The target is a Schlafen AlbA-2 domain-containing protein, with this sequence: MNIFQMEKKMPALIKELIQLNEGKTLEFKRDLSSPKNFLKTLVAFANSAGGRLVFGVEDKTQAIVGIENPLDEEERLCNIISDSIEPRLVPNIEMTTIEEKTLFIVEVF

The starting design is a 73-residue minibinder: SLPEEFEKGEKIVEQLKKEILEAFKNSNGDHDSVVDDYMKKFHILFLGFPKEVIIYAGEQIEDYFIYLLKKFQ

Predicted complex (target, then binder):
Amino acid sequence: MNIFQMEKKMPALIKELIQLNEGKTLEFKRDLSSPKNFLKTLVAFANSAGGRLVFGVEDKTQAIVGIENPLDEEERLCNIISDSIEPRLVPNIEMTTIEEKTLFIVEVF
Amino acid sequence: SLPEEFEKGEKIVEQLKKEILEAFKNSNGDHDSVVDDYMKKFHILFLGFPKEVIIYAGEQIEDYFIYLLKKFQ
């Protein structure tokens, strides 16, 4: 990658982040092991201006740890949310890969 | 508060710089993969920050990438 390409890519990323982050809260979770806790977070987002919950990041260290078996865990996440939140909440769920590790980005607006 | 958000962002930037430098040293010349990986990591870590912090931190990381690309060319 040359410096000219960097001088285009990084400003574009910054602009994208600013647009995505307007007025929203972010939380990190290592995995799906604590449904009660992340469901409370999603309900709180639904009752506020919204937010993002990112799975696969260690909250205290911000280490990228990833989600094991991401297709299975995505299905499990969807089922937990669908079965547990009344009235029905349908968040946006995206997968992304960093350092060969899969993360889930869950958005409620 | 905004000052607290800057402090948090600065700590993340300092840690990222350390990791980026080590990744450049260990990349065997594949600097593009390092840049791509750390741009994605920056994106995730700064998703929840105010725009002022994102701009500041993003400029810091951009300058550091440019510095390393020149150093390791």

The site has two greasy surfaces. The target's helices present Ile3, Met6, Met10, Leu13, Leu17 and Ile18, while its strands present Leu26, Phe28, Ile98 and Ile105, with loop residues Gln62, Ile64 and Glu99 nearby. The binder meets them mainly with its second and third helices.

All structures and binding effects here are computed, not measured. Each candidate edits the binder and is compared with the working design, meaning the best one so far.

Q: Do p.Lys40Gly and p.Leu47Ala make a stronger or a weaker candidate?

A: Far weaker, the prediction says. In the working design, Lys40 touches target Ile98 and hydrogen-bonds to the backbone of target Thr97, while Leu47 rests against the target's Leu17, Leu26 and Arg52. The candidate cannot be placed reliably. Both edits strip away side-chain surface, and glycine may also loosen the helix.

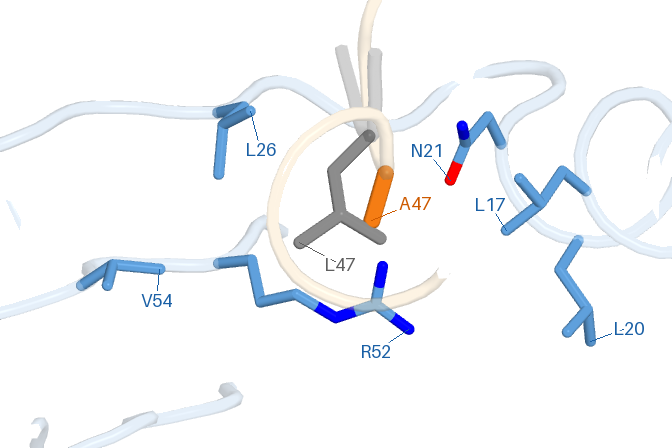
The p.Leu47Ala edit, with the old side chain gray, the new one orange, and target residues including Leu17, Leu26 and Arg52 blue. Throughout, dashed lines are the polar contacts of just the one model drawn; some don't hold up in repeat predictions, and the text doesn't count them.

Q: Do p.Asp32Arg, p.Phe46Leu and p.Lys51Arg damage binding?

A: They do; predicted binding suffers. Binder Asp32 starts with a hydrogen bond to the backbone of target Met1, Phe46 with a backbone bond to target Asn21, and Lys51 against target Ile18. Arginine cannot accept a hydrogen bond as aspartate does, but without a trustworthy new structure the cause stays open.

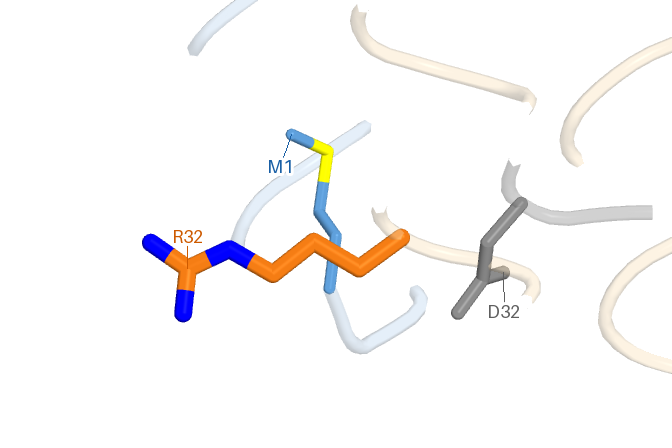
The p.Asp32Arg edit beside target Met1.

Q: Would p.Asp32Tyr and p.Ile66Val leave the binder holding on any differently?

A: No, essentially no differently, as modelled. Tyr32 spreads over the target's Met1, Asn2 and Ile3, bonding to the Ile3 backbone, while position 66 trades target Ile3 and Met6 for Glu7. Binder Asp36 also loses its salt bridge to target Lys9. Gains and losses may cancel, and the starting design stays.

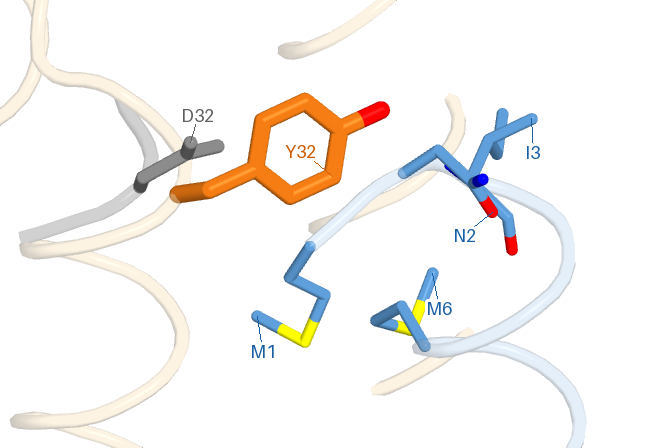
The p.Asp32Tyr edit with target Met1, Asn2, Ile3 and Met6.

Q: Would p.Asp37Asn and p.Met39Phe be a step backward?

A: No, a predicted step forward, and both enter the working design. Phe39 keeps methionine's contacts with target Lys9, Met10 and Leu13 and adds Met6. Asn37 hydrogen-bonds to target Glu99, which aspartate only grazes. A broad ring plausibly suits this greasy helix face, and an amide can donate a bond to a carboxylate, but either edit could be responsible.

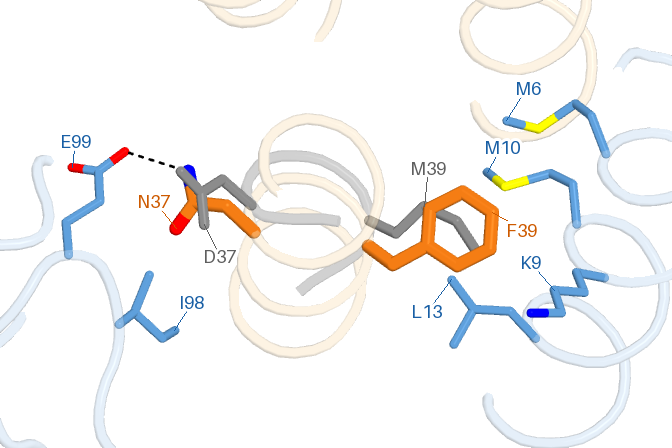
The p.Met39Phe and p.Asp37Asn edits with target Met6, Lys9, Met10, Leu13, Ile98 and Glu99.

Q: Do p.Val35Ala, p.Leu45Thr and p.Ile61Leu push affinity up or down?

A: Down, by the calculation. Close contact fades at every edited position: 35 against target Met1 and Met6, 45 against target Gln62 and Ile64, and 61 against target Met10. Alanine and threonine are probably too short, and leucine branches differently from isoleucine, so it may fill the same space less well.

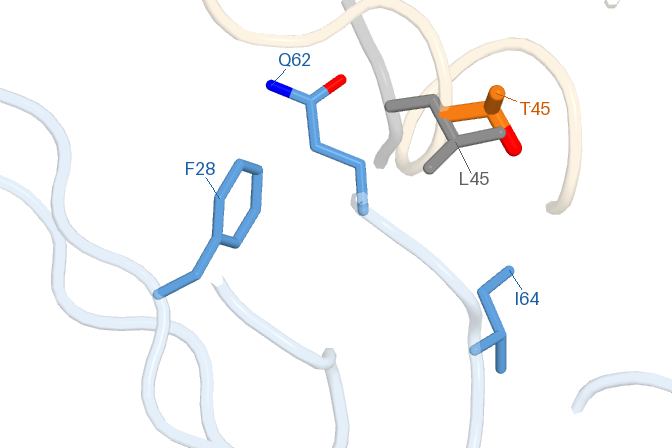
The p.Leu45Thr edit near target Phe28, Gln62 and Ile64.

Q: Is a candidate with p.Lys25Glu and p.His43Met stronger or weaker?

A: Neither; its predicted binding seems equivalent, and the edits are set aside. Position 25 makes no lasting contact in either form. Position 43 keeps target Leu13 and exchanges target Leu17 for Glu16, which looks like an even trade.

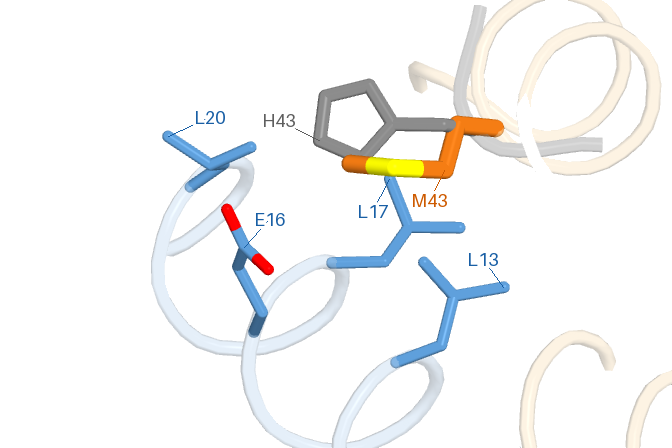
The p.His43Met edit with target Leu13, Glu16, Leu17 and Leu20.

Q: Do p.Glu59Lys and p.Ile66Val harm binding?

A: They do; computed binding weakens. Ile66 reaches the target's Ile3, Met6 and Glu7, whereas the shorter valine keeps only Ile3. Position 59 merely brushes target Ile14 with either charge. Lost packing is a reasonable guess, but the same valine is tolerated alongside p.Asp32Tyr, so either that tyrosine compensates or the charge reversal matters here.

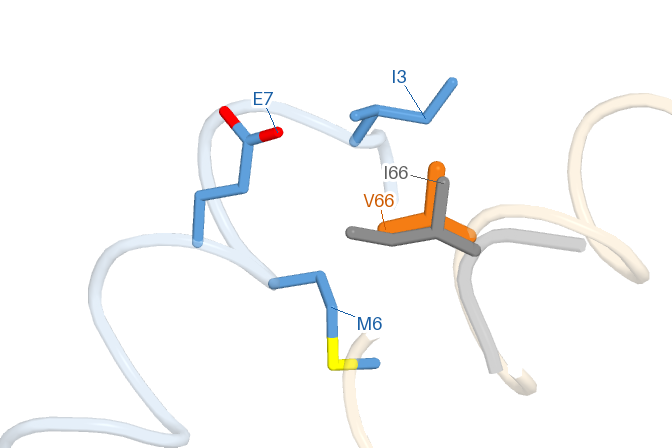
The p.Ile66Val edit facing target Ile3, Met6 and Glu7.

Q: With p.Asp32Ile, p.Phe42Asn and p.Glu62Trp, does the candidate bind any differently?

A: Yes, far more weakly in the prediction, and no dependable arrangement emerges. The working design sets Phe42 against target Met10, Leu13 and Leu17, a greasy patch that probably suits a small polar amide poorly. Isoleucine also lacks the oxygens with which Asp32 can bond to target Met1, and tryptophan may crowd the spot where Glu62 meets target Met10.

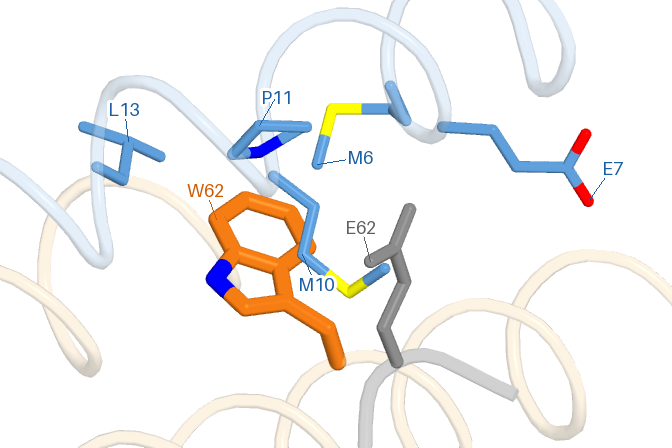
The p.Glu62Trp edit among target Met6, Glu7, Met10, Pro11 and Leu13.

Q: Are p.Leu45Glu and p.Glu62Ile a step backward?

A: Yes, modelled binding worsens sharply. Beforehand, Leu45 lies against target Gln62 and Ile64, and Glu62 against target Met10; the new contacts are too uncertain to read. A charge beside target Ile64 could be costly to bury, and isoleucine may lack glutamate's reach.

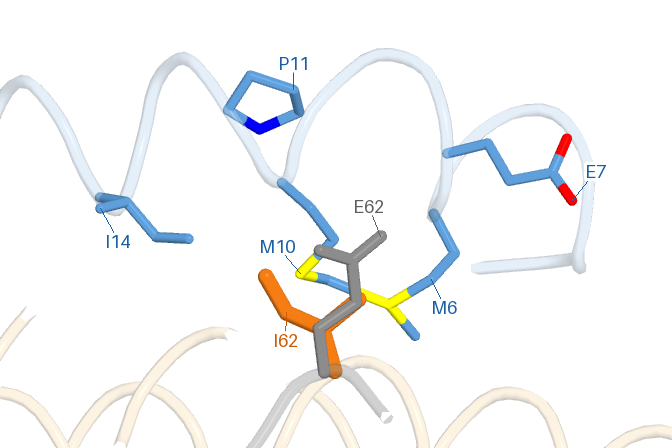
The p.Glu62Ile edit near target Met6, Met10, Pro11 and Ile14.

Q: Which way do p.Leu45Phe, p.Glu62Asp and p.Leu69Ile move affinity?

A: Down, the prediction says. Each edit keeps its chemical class but reshapes a contact: Leu45 with target Gln62 and Ile64, Glu62 with target Met10, and Leu69 with target Met6. Shape may therefore matter as well as chemistry, though the candidate's placement is too doubtful to show where.

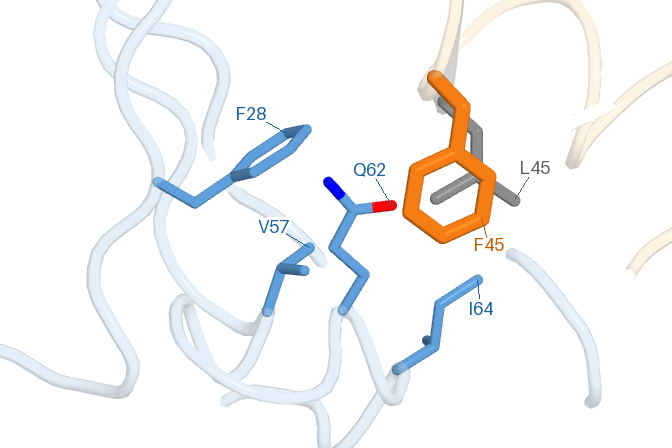
The p.Leu45Phe edit with target Phe28, Val57, Gln62 and Ile64.

Q: Do p.Gly9Ala, p.Lys40Leu and p.His43Met give a stronger or a weaker candidate?

A: Far stronger, as computed, and all three join the working design. Leu40 keeps lysine's contact with target Ile98 and adds Ile105, putting an uncharged, greasy side chain on the strands. Met43, like histidine, touches target Leu13 and Leu17. Nearby, binder Ile44 gains target Phe28 and Val57 and a backbone bond to target Gln62, although Asn37 lets go of target Glu99.

Ala9 has no steady contact but may stabilize the first helix better than glycine. Since p.His43Met brings no gain in its earlier pairing, Leu40 is a tempting explanation, yet no candidate isolates it.

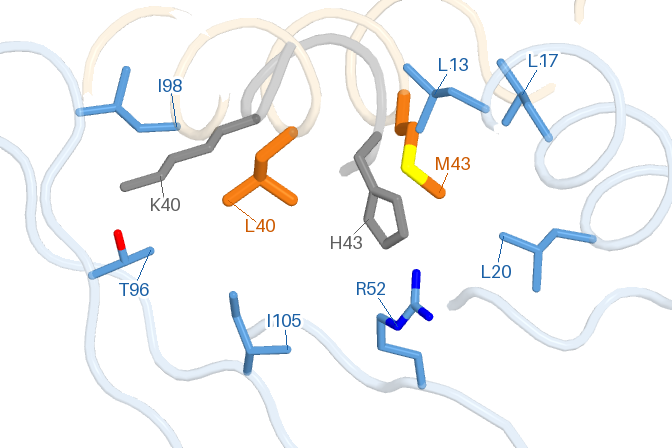
The p.His43Met and p.Lys40Leu edits with target Leu13, Leu17, Ile98 and Ile105.

Q: Is binding damaged by p.Met43Ile, p.Ile55Pro and p.Ile66Arg?

A: It is; predicted binding suffers badly, and the complex becomes uncertain. Ile55 touches target Ile18 from within the third helix, which proline is likely to disrupt. Arginine brings charge to where Ile66 meets target Ile3, Met6 and Glu7, and a branched isoleucine may not follow Met43 toward target Leu13 and Leu17.

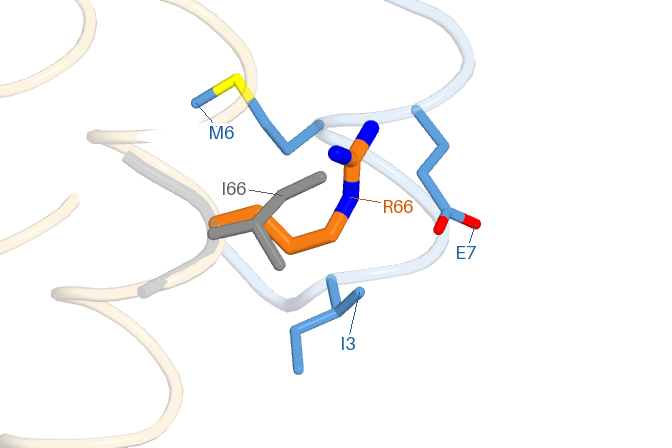
The p.Ile66Arg edit, laid onto the earlier design's pose, with target Ile3, Met6 and Glu7.

Q: Would p.Glu19His, p.Ile44Met and p.Gly58Trp change how the binder holds the target?

A: Yes, it is expected to hold far more weakly, with no convincing fit. Ile44 nestles among target Phe28, Val57 and Ile64, where methionine may sit less well. Gly58 skims target Met10 and Ile14, probably leaving little room for tryptophan. Replacing Glu19 removes a like charge near target Glu99, but any benefit is hidden.

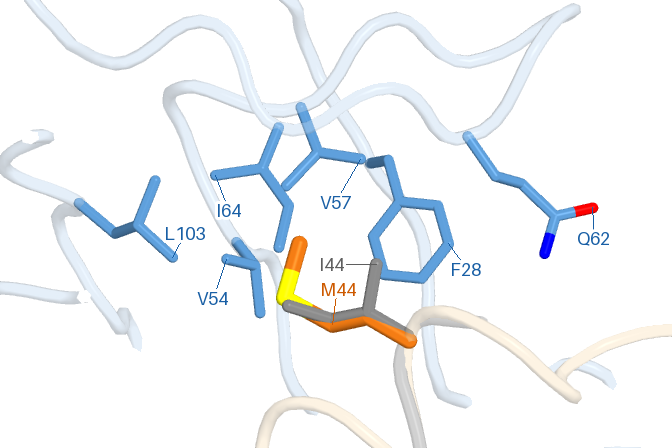
The p.Ile44Met edit, laid onto the earlier design's pose, with target Phe28, Val57, Gln62 and Ile64.

Q: Would p.Glu5Asp, p.Lys25Glu and p.Asn37Glu set the binder back?

A: No, predicted binding moves forward, and the working design takes all three. Glu37 stays against target Ile98 and adds a hydrogen bond to the backbone of target Glu99, perhaps through its longer reach. Positions 5 and 25 have no settled contact before or after, so the interface cannot explain any share they have.

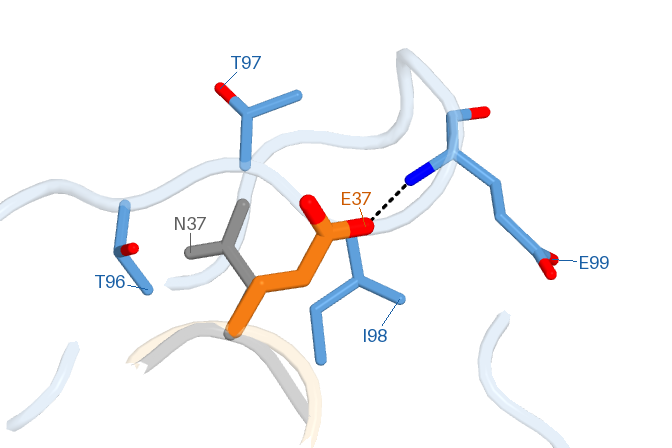
The p.Asn37Glu edit alongside target Thr96, Thr97, Ile98 and Glu99.

Q: In your view, do p.Met43Phe and p.Lys70Arg send affinity up or down?

A: Far down, as modelled. Met43 leans on target Leu13, and Lys70 on target Ile3. A rigid phenyl ring may not fit where smaller histidine and flexible methionine both do, but no reliable structure confirms this, and arginine could share the blame.

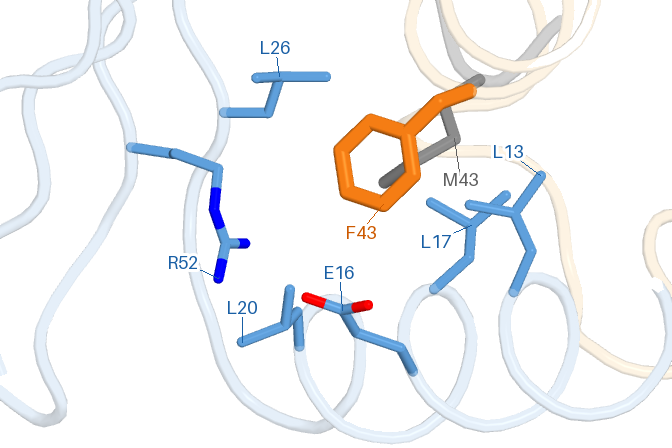
The p.Met43Phe edit near target Leu13, Glu16, Leu17 and Leu20.

Q: Is the candidate stronger or weaker with p.Phe39Met and p.Glu62Met?

A: Much weaker, by prediction, and its position on the target is unresolved. It gives up the Phe39 ring that covers target Met6, Lys9, Met10 and Leu13, along with the glutamate beside target Met10 and Pro11. That agrees with the earlier gain involving Phe39, but every candidate replacing Glu62 also fares worse, so the two cannot be separated.

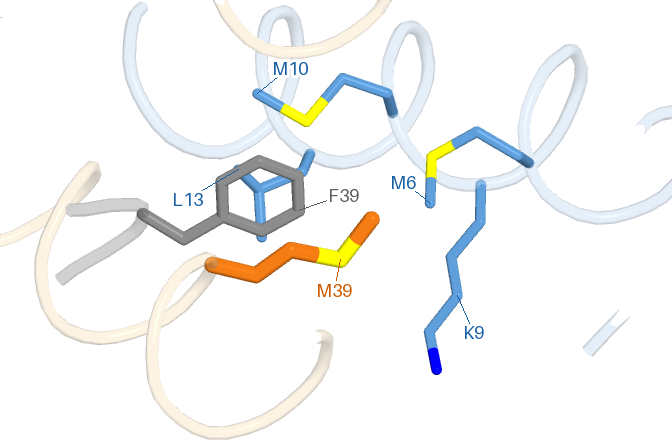
The p.Phe39Met edit against target Met6, Lys9, Met10 and Leu13.

The best design overall differs from the start by p.Glu5Asp, p.Gly9Ala, p.Lys25Glu, p.Asp37Glu, p.Met39Phe, p.Lys40Leu and p.His43Met. It is predicted to bind far better, through a confidently modelled interface.

Its sequence is: SLPEDFEKAEKIVEQLKKEILEAFENSNGDHDSVVDEYFLKFMILFLGFPKEVIIYAGEQIEDYFIYLLKKFQ

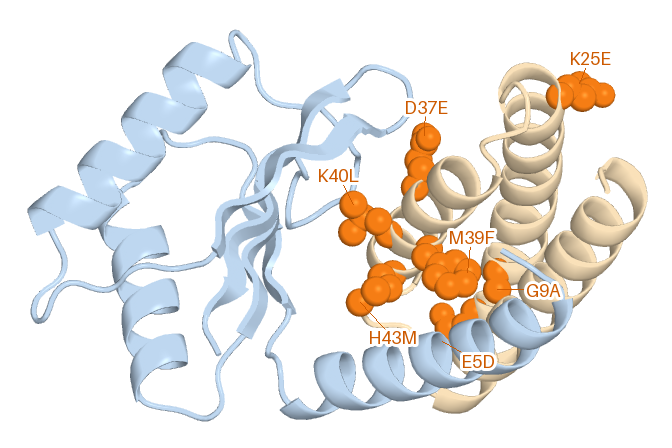
The whole final complex, with the target pale blue, the binder pale orange, and side chains that differ from the start as orange spheres.

The predictions favor a binder whose second helix lays hydrophobic side chains on both surfaces of the site. Toward the target's helices, that means aromatic rings at binder positions 39 and 42, valine at 35 and flexible methionine at 43. Toward the strands and loops, it means branched aliphatic residues: the binder's Leu40 and Ile44, followed by Leu47 in its loop. The third helix extends the cover, with Ile54 and Ile55 at target Ile18, Ile61 at target Met10, and Phe65, Ile66 and Leu69 around target Met6.

Among polar residues, the predictions favor binder Asp32 and Glu37 bonding to the target's backbone, Lys41 pairing with target Glu99, and Glu62 left in place. Because the edits come in groups, each preference is an inference. On that evidence, avoid shrinking the hydrophobic contacts, making binder positions 42, 45 or 66 polar or charged, adding bulky rings at 43 or 58, and introducing glycine or proline into the helices that meet the target.